Biochemist: A tryptophan in a loop near the N-terminus marks this site on a bacterial enamine/imine deaminase.

The target sequence is MTSNEPPFNWGVPWEDAYGFDQAQQVGDTVYISGQLPHDDKGLVGEGDLGKQLESTFEHLDGVLEHFGATRRQVVQTTVILVDLRENFDAAAAAHRAYFAGRRPTSTTFGVVDLAIPGQLVEISAVVRLDLPR

The starting minibinder, 83 residues long, is GEVPEFTVNPKGEVTAEVESLEEALEVLRHAKNQLTYKQKLKAIKVLRRMRRAIAEGLPLGSPAVPPLHVDGNRATFRMSDVD

This is the structural model for those sequences.
């Protein structure tokens, strides 16, 4: 199962358009692509970082659930923000709350734009399934 | 363990012959790749319910997982039944 686990995808059109999977398991490690604040049609929460963070973490939860993983098994995050100076504190607070049970390593940086117009946040993660749940 | 053979129809109904909730869970987990985005969101809720039922030691035919319908060893997940 671990070596031959099929990749996980949300089934949204940008997966095929950009040639990527939402997550891949290799051995005990799950690599999770940057999760976005989206539904099946595009961006949710335009103009509202709080709603974008909520949606992004909901997608991360969905990927974790697929693999039977918990937040405590996440070892690394990368947090990418538009308007870093304005948005850093809110993103940091949401990240701290989400990982209150066990802290991952993390890198946060700012960018000019993300893939969807109006997108303010994107979060990728690495999971180790051999950690305690 | 091999994942039991399963079918997925366009309505998001997943059917397989299984002997336990654990097997049914693995069927749904693998079948999700053939589901639409909205069906995947529903399937994730079902996986969470199934993991709780498994942790509680509940049997395959338990009513604690409403979208799962069991007739003998034949399990069917109907995503339309998930709220």
């Amino acid at each position: 199962m671990t070596s031959n686990e099929p990749p996980f995808n949300w089934g949204v059109p940008w997966e095929d358009a950009y040639g990527f999977d939402q997550a891949q398991q290799v051995g005990d490690t799950v690599y999770i692509s940057g999760q976005l604040p989206h539904d099946d049609k595009g961006l949710v929460g335009e103009g509202d970082l709080g709603k974008q963070l909520e949606s992004t973490f909901e997608h991360l939860d969905g990927v974790l659930e697929h693999f039977g993983a918990t937040r405590r098994q996440v070892v690394q995050t990368t947090v990418i923000l538009v308007d870093l100076r304005e948005n850093f504190d809110a993103a940091a607070a949401a990240h701290r709350a989400y990982f209150a049970g066990r802290r991952p390593t993390s890198t946060t940086f700012g960018v000019v734009d993300l893939a969807i117009p109006g997108q303010l946040v994107e979060i990728s993660a690495v999971v180790r399934l051999d950690l305690p749940r | 363990g091999e994942v039991p053979e399963f079918t997925v129809n366009p309505k998001g109904e997943v059917t397989a012959e299984v002997e336990s909730l654990e097997e049914a869970l693995e069927v749904l987990r693998h079948a999700k790749n053939q589901l639409t985005y909205k069906q995947k969101l529903k399937a994730i809720k079902v996986l969470r319910r199934m993991r709780r039922a498994i942790a509680e030691g509940l049997p395959l035919g338990s009513p604690a997982v409403p979208p799962l319908h069991v007739d003998g060893n034949r399990a069917t997940f109907r995503m339309s039944d998930v709220d």

How do they meet?

Structural biologist: The binder's second helix lies against that tryptophan, W10, the target loop from H38 to D40, and the target helix carrying E65 and H66. Its first helix meets target E5, P6, P7 and H66. Nothing here is measured in a lab: both the structures and the effect of each change are computed predictions.

Biochemist: What do K32S and L47D do to the binder?

Structural biologist: This mutant is predicted to bind much more weakly than its parent, meaning the best design so far. In helix 1, K32 rests against target H66 and hydrogen-bonds to it, while L47 in helix 2 grazes target E65 and H66. The mutant cannot be placed reliably. Aspartate may repel E65, but the two changes are not separated.

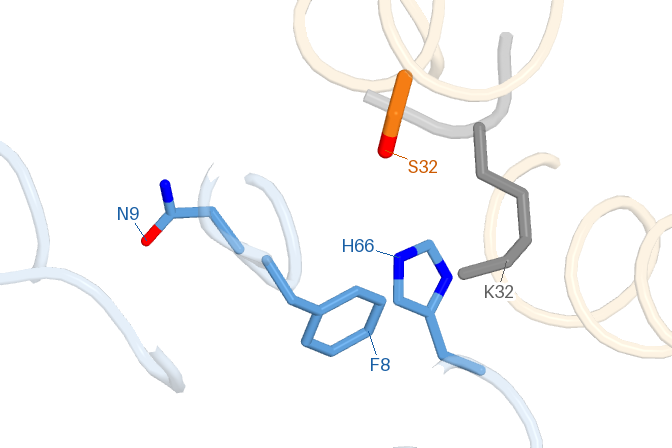
K32S beside target F8, N9 and H66, with the old side chain gray, the new one orange and target residues blue. The close-ups each come from a single predicted structure, whose polar contacts are dashed; only those that persist from model to model count as bonds in the text.

Biochemist: And N33Y, in helix 1?

Structural biologist: Predicted binding is far weaker. N33 hydrogen-bonds to the backbone of target P7, and with tyrosine no dependable complex emerges. A ring probably cannot fit where the small amide does.

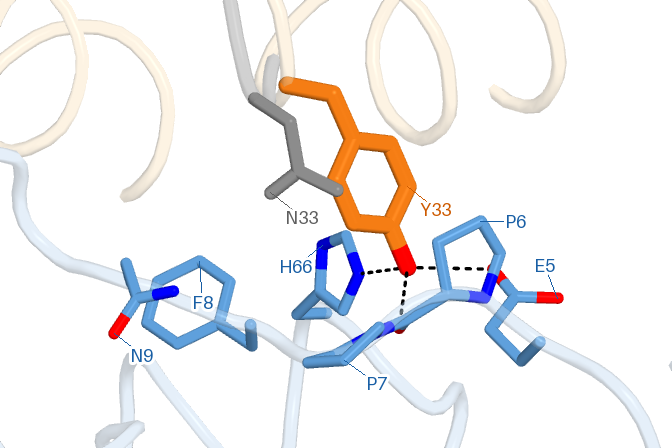
N33Y with target residues E5 through N9 and H66.

Biochemist: What about E26W in the same helix?

Structural biologist: Predicted binding is essentially unchanged, so the parent stays. E26 has no stable contact, and tryptophan only brushes target E5, although binder K32 gains packing against target F8.

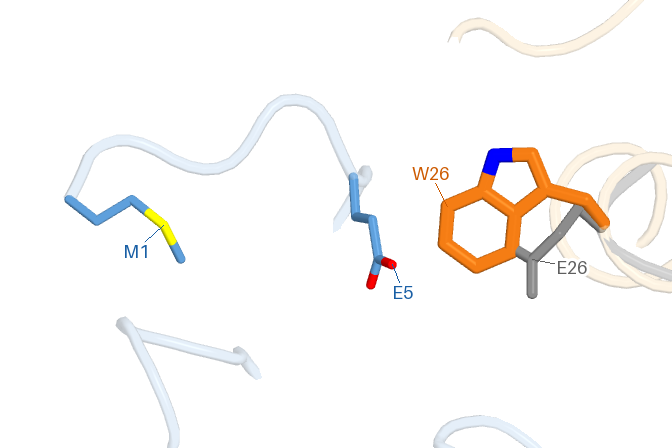
E26W near target M1 and E5.

Biochemist: Y37I with I44E, in helix 2?

Structural biologist: The pair is predicted to bind much more weakly. Y37 lies against target W10 and H38 through D40, hydrogen-bonding to H59 and the H38 backbone. I44 covers target W10, G62 and E65. The mutant has no convincing placement, plausibly because isoleucine lacks tyrosine's hydroxyl and glutamate brings negative charge toward E65.

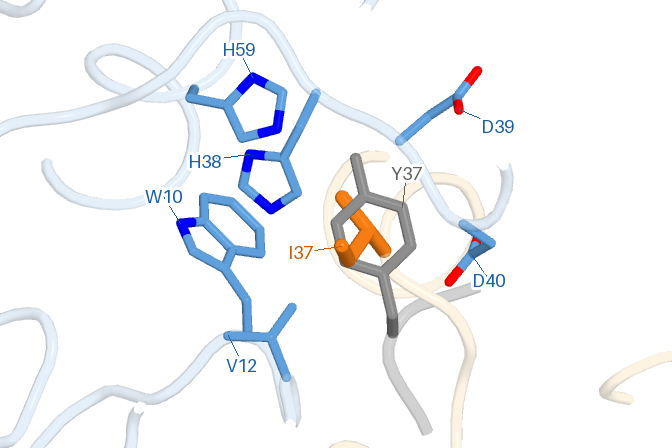
Y37I among target W10, H38, D39, D40 and H59.

Biochemist: How does R51K fare?

Structural biologist: It is expected to bind far more weakly. R51, in helix 2, grips target E65 through a salt bridge and a backbone hydrogen bond, whereas lysine leaves the binder's position uncertain. Positive charge alone seems insufficient.

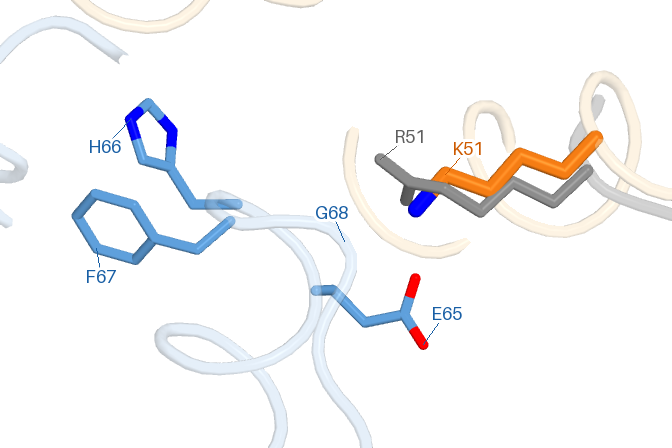
R51K with target E65 through G68.

Biochemist: And K38E with R48V?

Structural biologist: Much weaker binding is predicted. Both helix 2 residues lose salt bridges, K38 with target D40 and R48 with target E65. The new glutamate puts a like charge against D40, and valine makes no lasting contact. Binder R51 also loses its hydrogen bond to the E65 backbone.

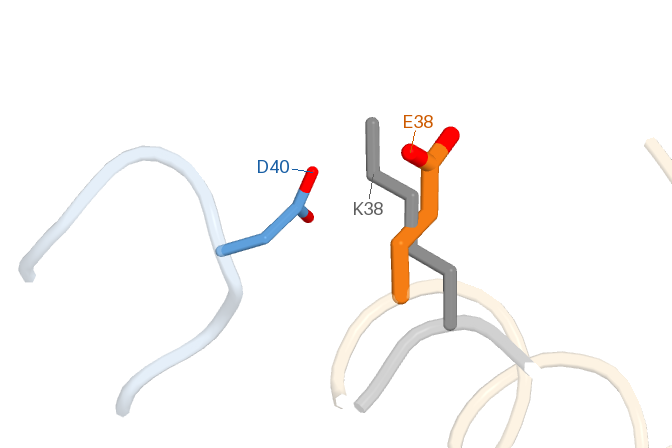
K38E beside target D40.

Biochemist: What happens with R29Y and R48A?

Structural biologist: The prediction is again much weaker binding. In helix 1, tyrosine keeps R29's packing against target H66 but loses the hydrogen bond to that backbone and the salt bridge with target E5. Alanine still touches target E65 without pairing with its charge. Packing apparently cannot replace these polar contacts.

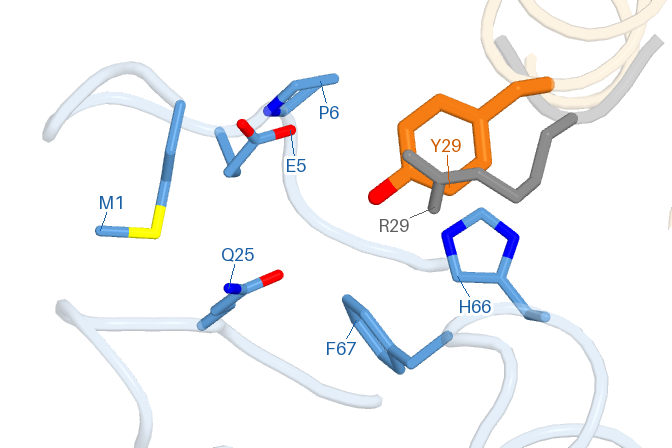
R29Y near target E5, P6, H66 and F67.

Biochemist: What does N33W do?

Structural biologist: It is predicted to bind far more weakly. Tryptophan removes the amide that bonds to target P7, and no trustworthy arrangement results. As with tyrosine, bulk may be the trouble.

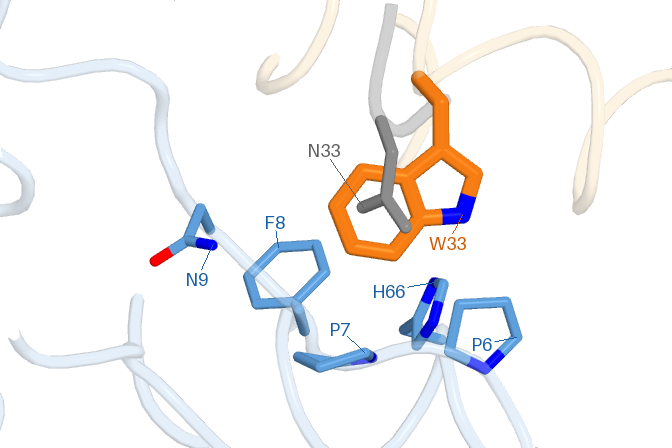
N33W with target P6 through N9 and H66.

Biochemist: And K40R, in helix 2?

Structural biologist: This mutant is predicted to bind more tightly and becomes the parent. Like lysine, arginine hydrogen-bonds to the target N9 backbone and lies against W10, though packing on N9 drops away. Binder I44 trades target W10 for H66. The flat guanidinium may suit the indole ring, but the contacts do not clearly explain the gain.

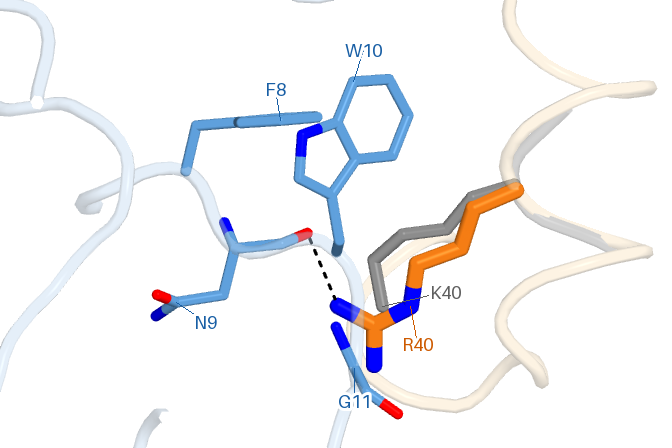
K40R beside target F8 through G11.

Biochemist: L41Y with I44R?

Structural biologist: Modelled binding weakens sharply. In helix 2, L41 leans on target W10, and I44 on target G62, E65 and H66. The mutant cannot be positioned with confidence, perhaps because larger side chains crowd this close approach.

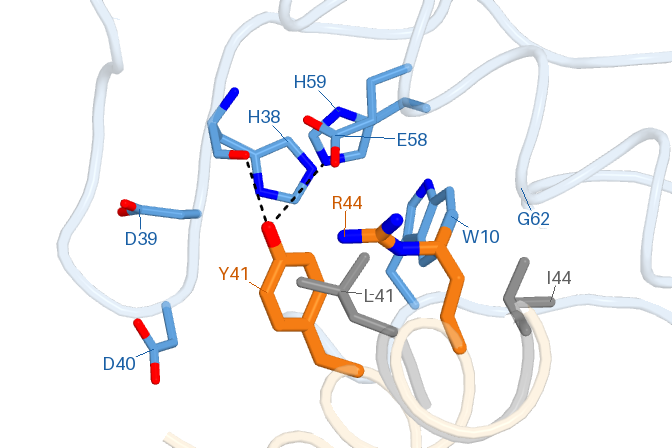
L41Y and I44R near target W10, E58, H59 and G62.

Biochemist: How about K32I with L41K?

Structural biologist: Tighter binding is predicted, and both changes join K40R in the parent. K41 preserves the packing against target W10 and adds a salt bridge to target E58, using both its hydrocarbon stem and its charged tip. I32 keeps lysine's contact with target F8 but gives up the H66 hydrogen bond. Binder N33 now bonds to the backbones of both target P7 and N9. Either change could be responsible.

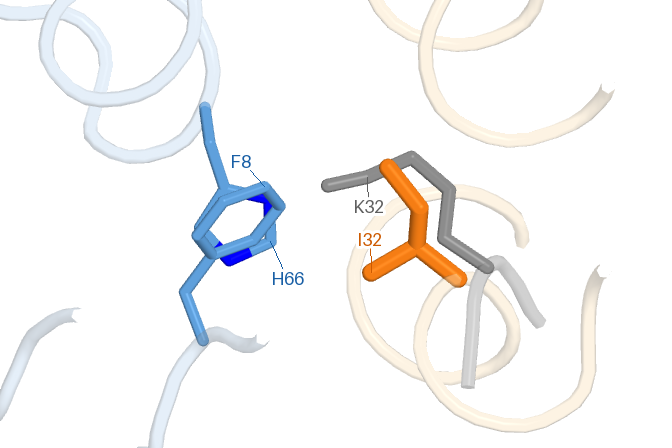
K32I with target F8 and H66.

Biochemist: And K38R?

Structural biologist: It is predicted to bind about as tightly as the parent and is not kept. Either side chain touches target D40 and pairs with its charge.

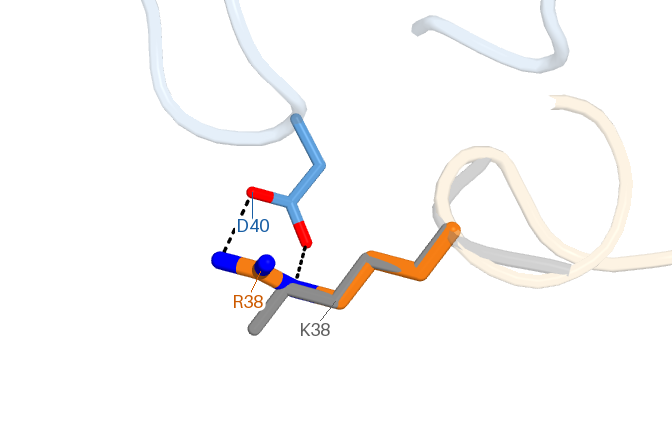
K38R beside target D40.

Biochemist: What about R49L with P67G?

Structural biologist: The mutant is predicted to bind more tightly, so both changes carry forward. Binder position 49 is in helix 2 and position 67 is in a loop. Neither holds a target contact before or after, so the contacts leave this result unexplained.

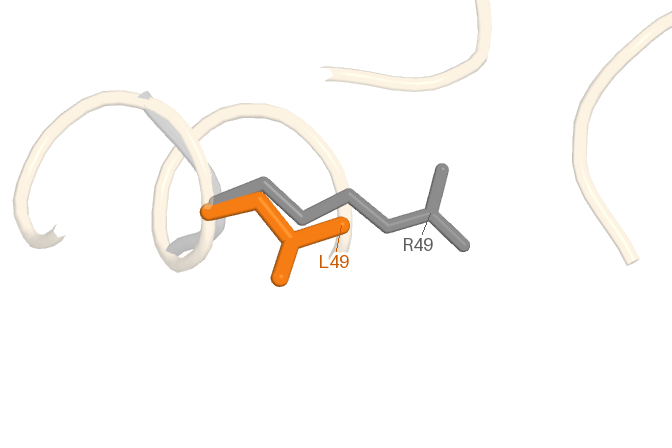
R49L, with no target residue near enough to draw.

Biochemist: R29K together with R51K?

Structural biologist: Computed binding is much weaker. The salt bridges to target E5 and E65 survive, but both positions lose hydrogen bonds to the target H66 backbone, and position 51 leaves target G68. Arginine's branched head probably reaches several partners in a way lysine cannot.

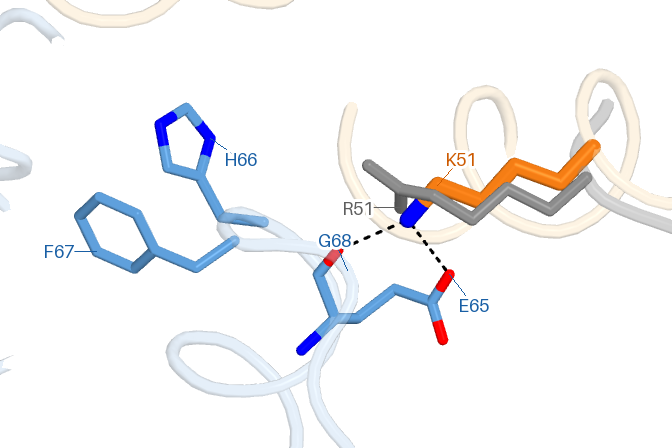
R51K against target E65, H66, F67 and G68.

Biochemist: And N33I with R51H?

Structural biologist: These are predicted to make binding far weaker. Isoleucine merely skims target P7, losing asparagine's bonds to the P7 and N9 backbones. Histidine still meets target G68 but lacks arginine's salt bridge to E65 and its bonds to the E65 and H66 backbones.

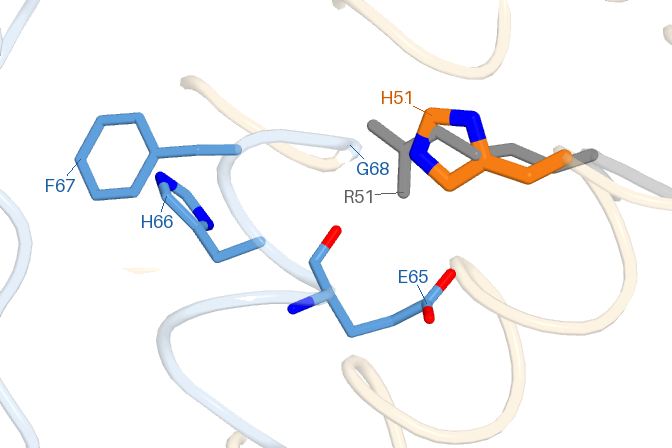
R51H with target E65 through G68.

Biochemist: What follows from I32L and I44T?

Structural biologist: This pair is expected to bind much more weakly. Leucine retains the contact with target F8. I44 spans target F8, W10, G62, E65 and H66, whereas threonine reaches only W10 and G62. That shrunken nonpolar footprint is the likelier cause, though it is not isolated.

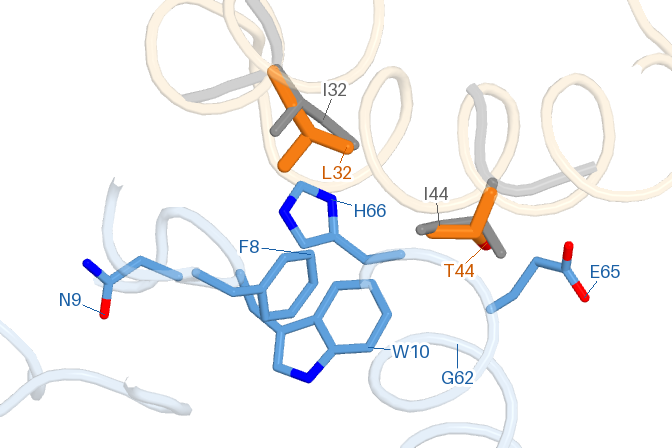
I32L and I44T among target F8, W10, G62, E65 and H66.

Biochemist: And R51W?

Structural biologist: It is predicted to bind more weakly, though the drop is less steep. Tryptophan keeps the hydrogen bond to the target E65 backbone and lies against F67 and G68, but loses the salt bridge and the H66 backbone bond. Its added packing may partly compensate.

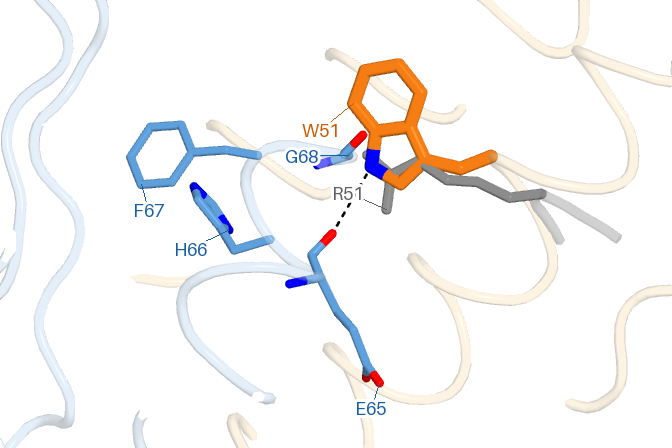
R51W beside target E65 through G68.

Biochemist: Which design comes out best?

Structural biologist: The one carrying K32I, K40R, L41K, R49L and P67G, which is predicted to bind much more tightly than the start, with a confidently modelled interface.

Its sequence is GEVPEFTVNPKGEVTAEVESLEEALEVLRHAINQLTYKQRKKAIKVLRLMRRAIAEGLPLGSPAVPGLHVDGNRATFRMSDVD

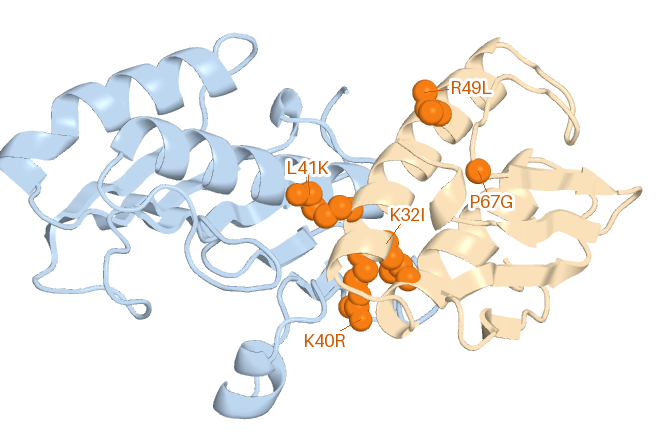
The final complex, with the target pale blue, the binder pale orange and side chains that differ from the start as orange spheres.

Biochemist: So what does this target want from a binder?

Structural biologist: The predictions favor surrounding target W10 with a tyrosine at binder position 37 that also makes hydrogen bonds, arginine at 40, a lysine at 41 that reaches target E58, and a nonpolar isoleucine at 44. Isoleucine at 32 can cover target F8, while 33 calls for a small asparagine to bond with the loop backbone. Arginines at 29 and 51 pair with target E5 and E65 while also holding the backbone around H66.

The predictions disfavor bulky or nonpolar residues at 33, substitutes for arginine at 51 and, judging from paired changes, charged or polar residues at 44 and the loss of positive side chains facing target E5, D40 and E65.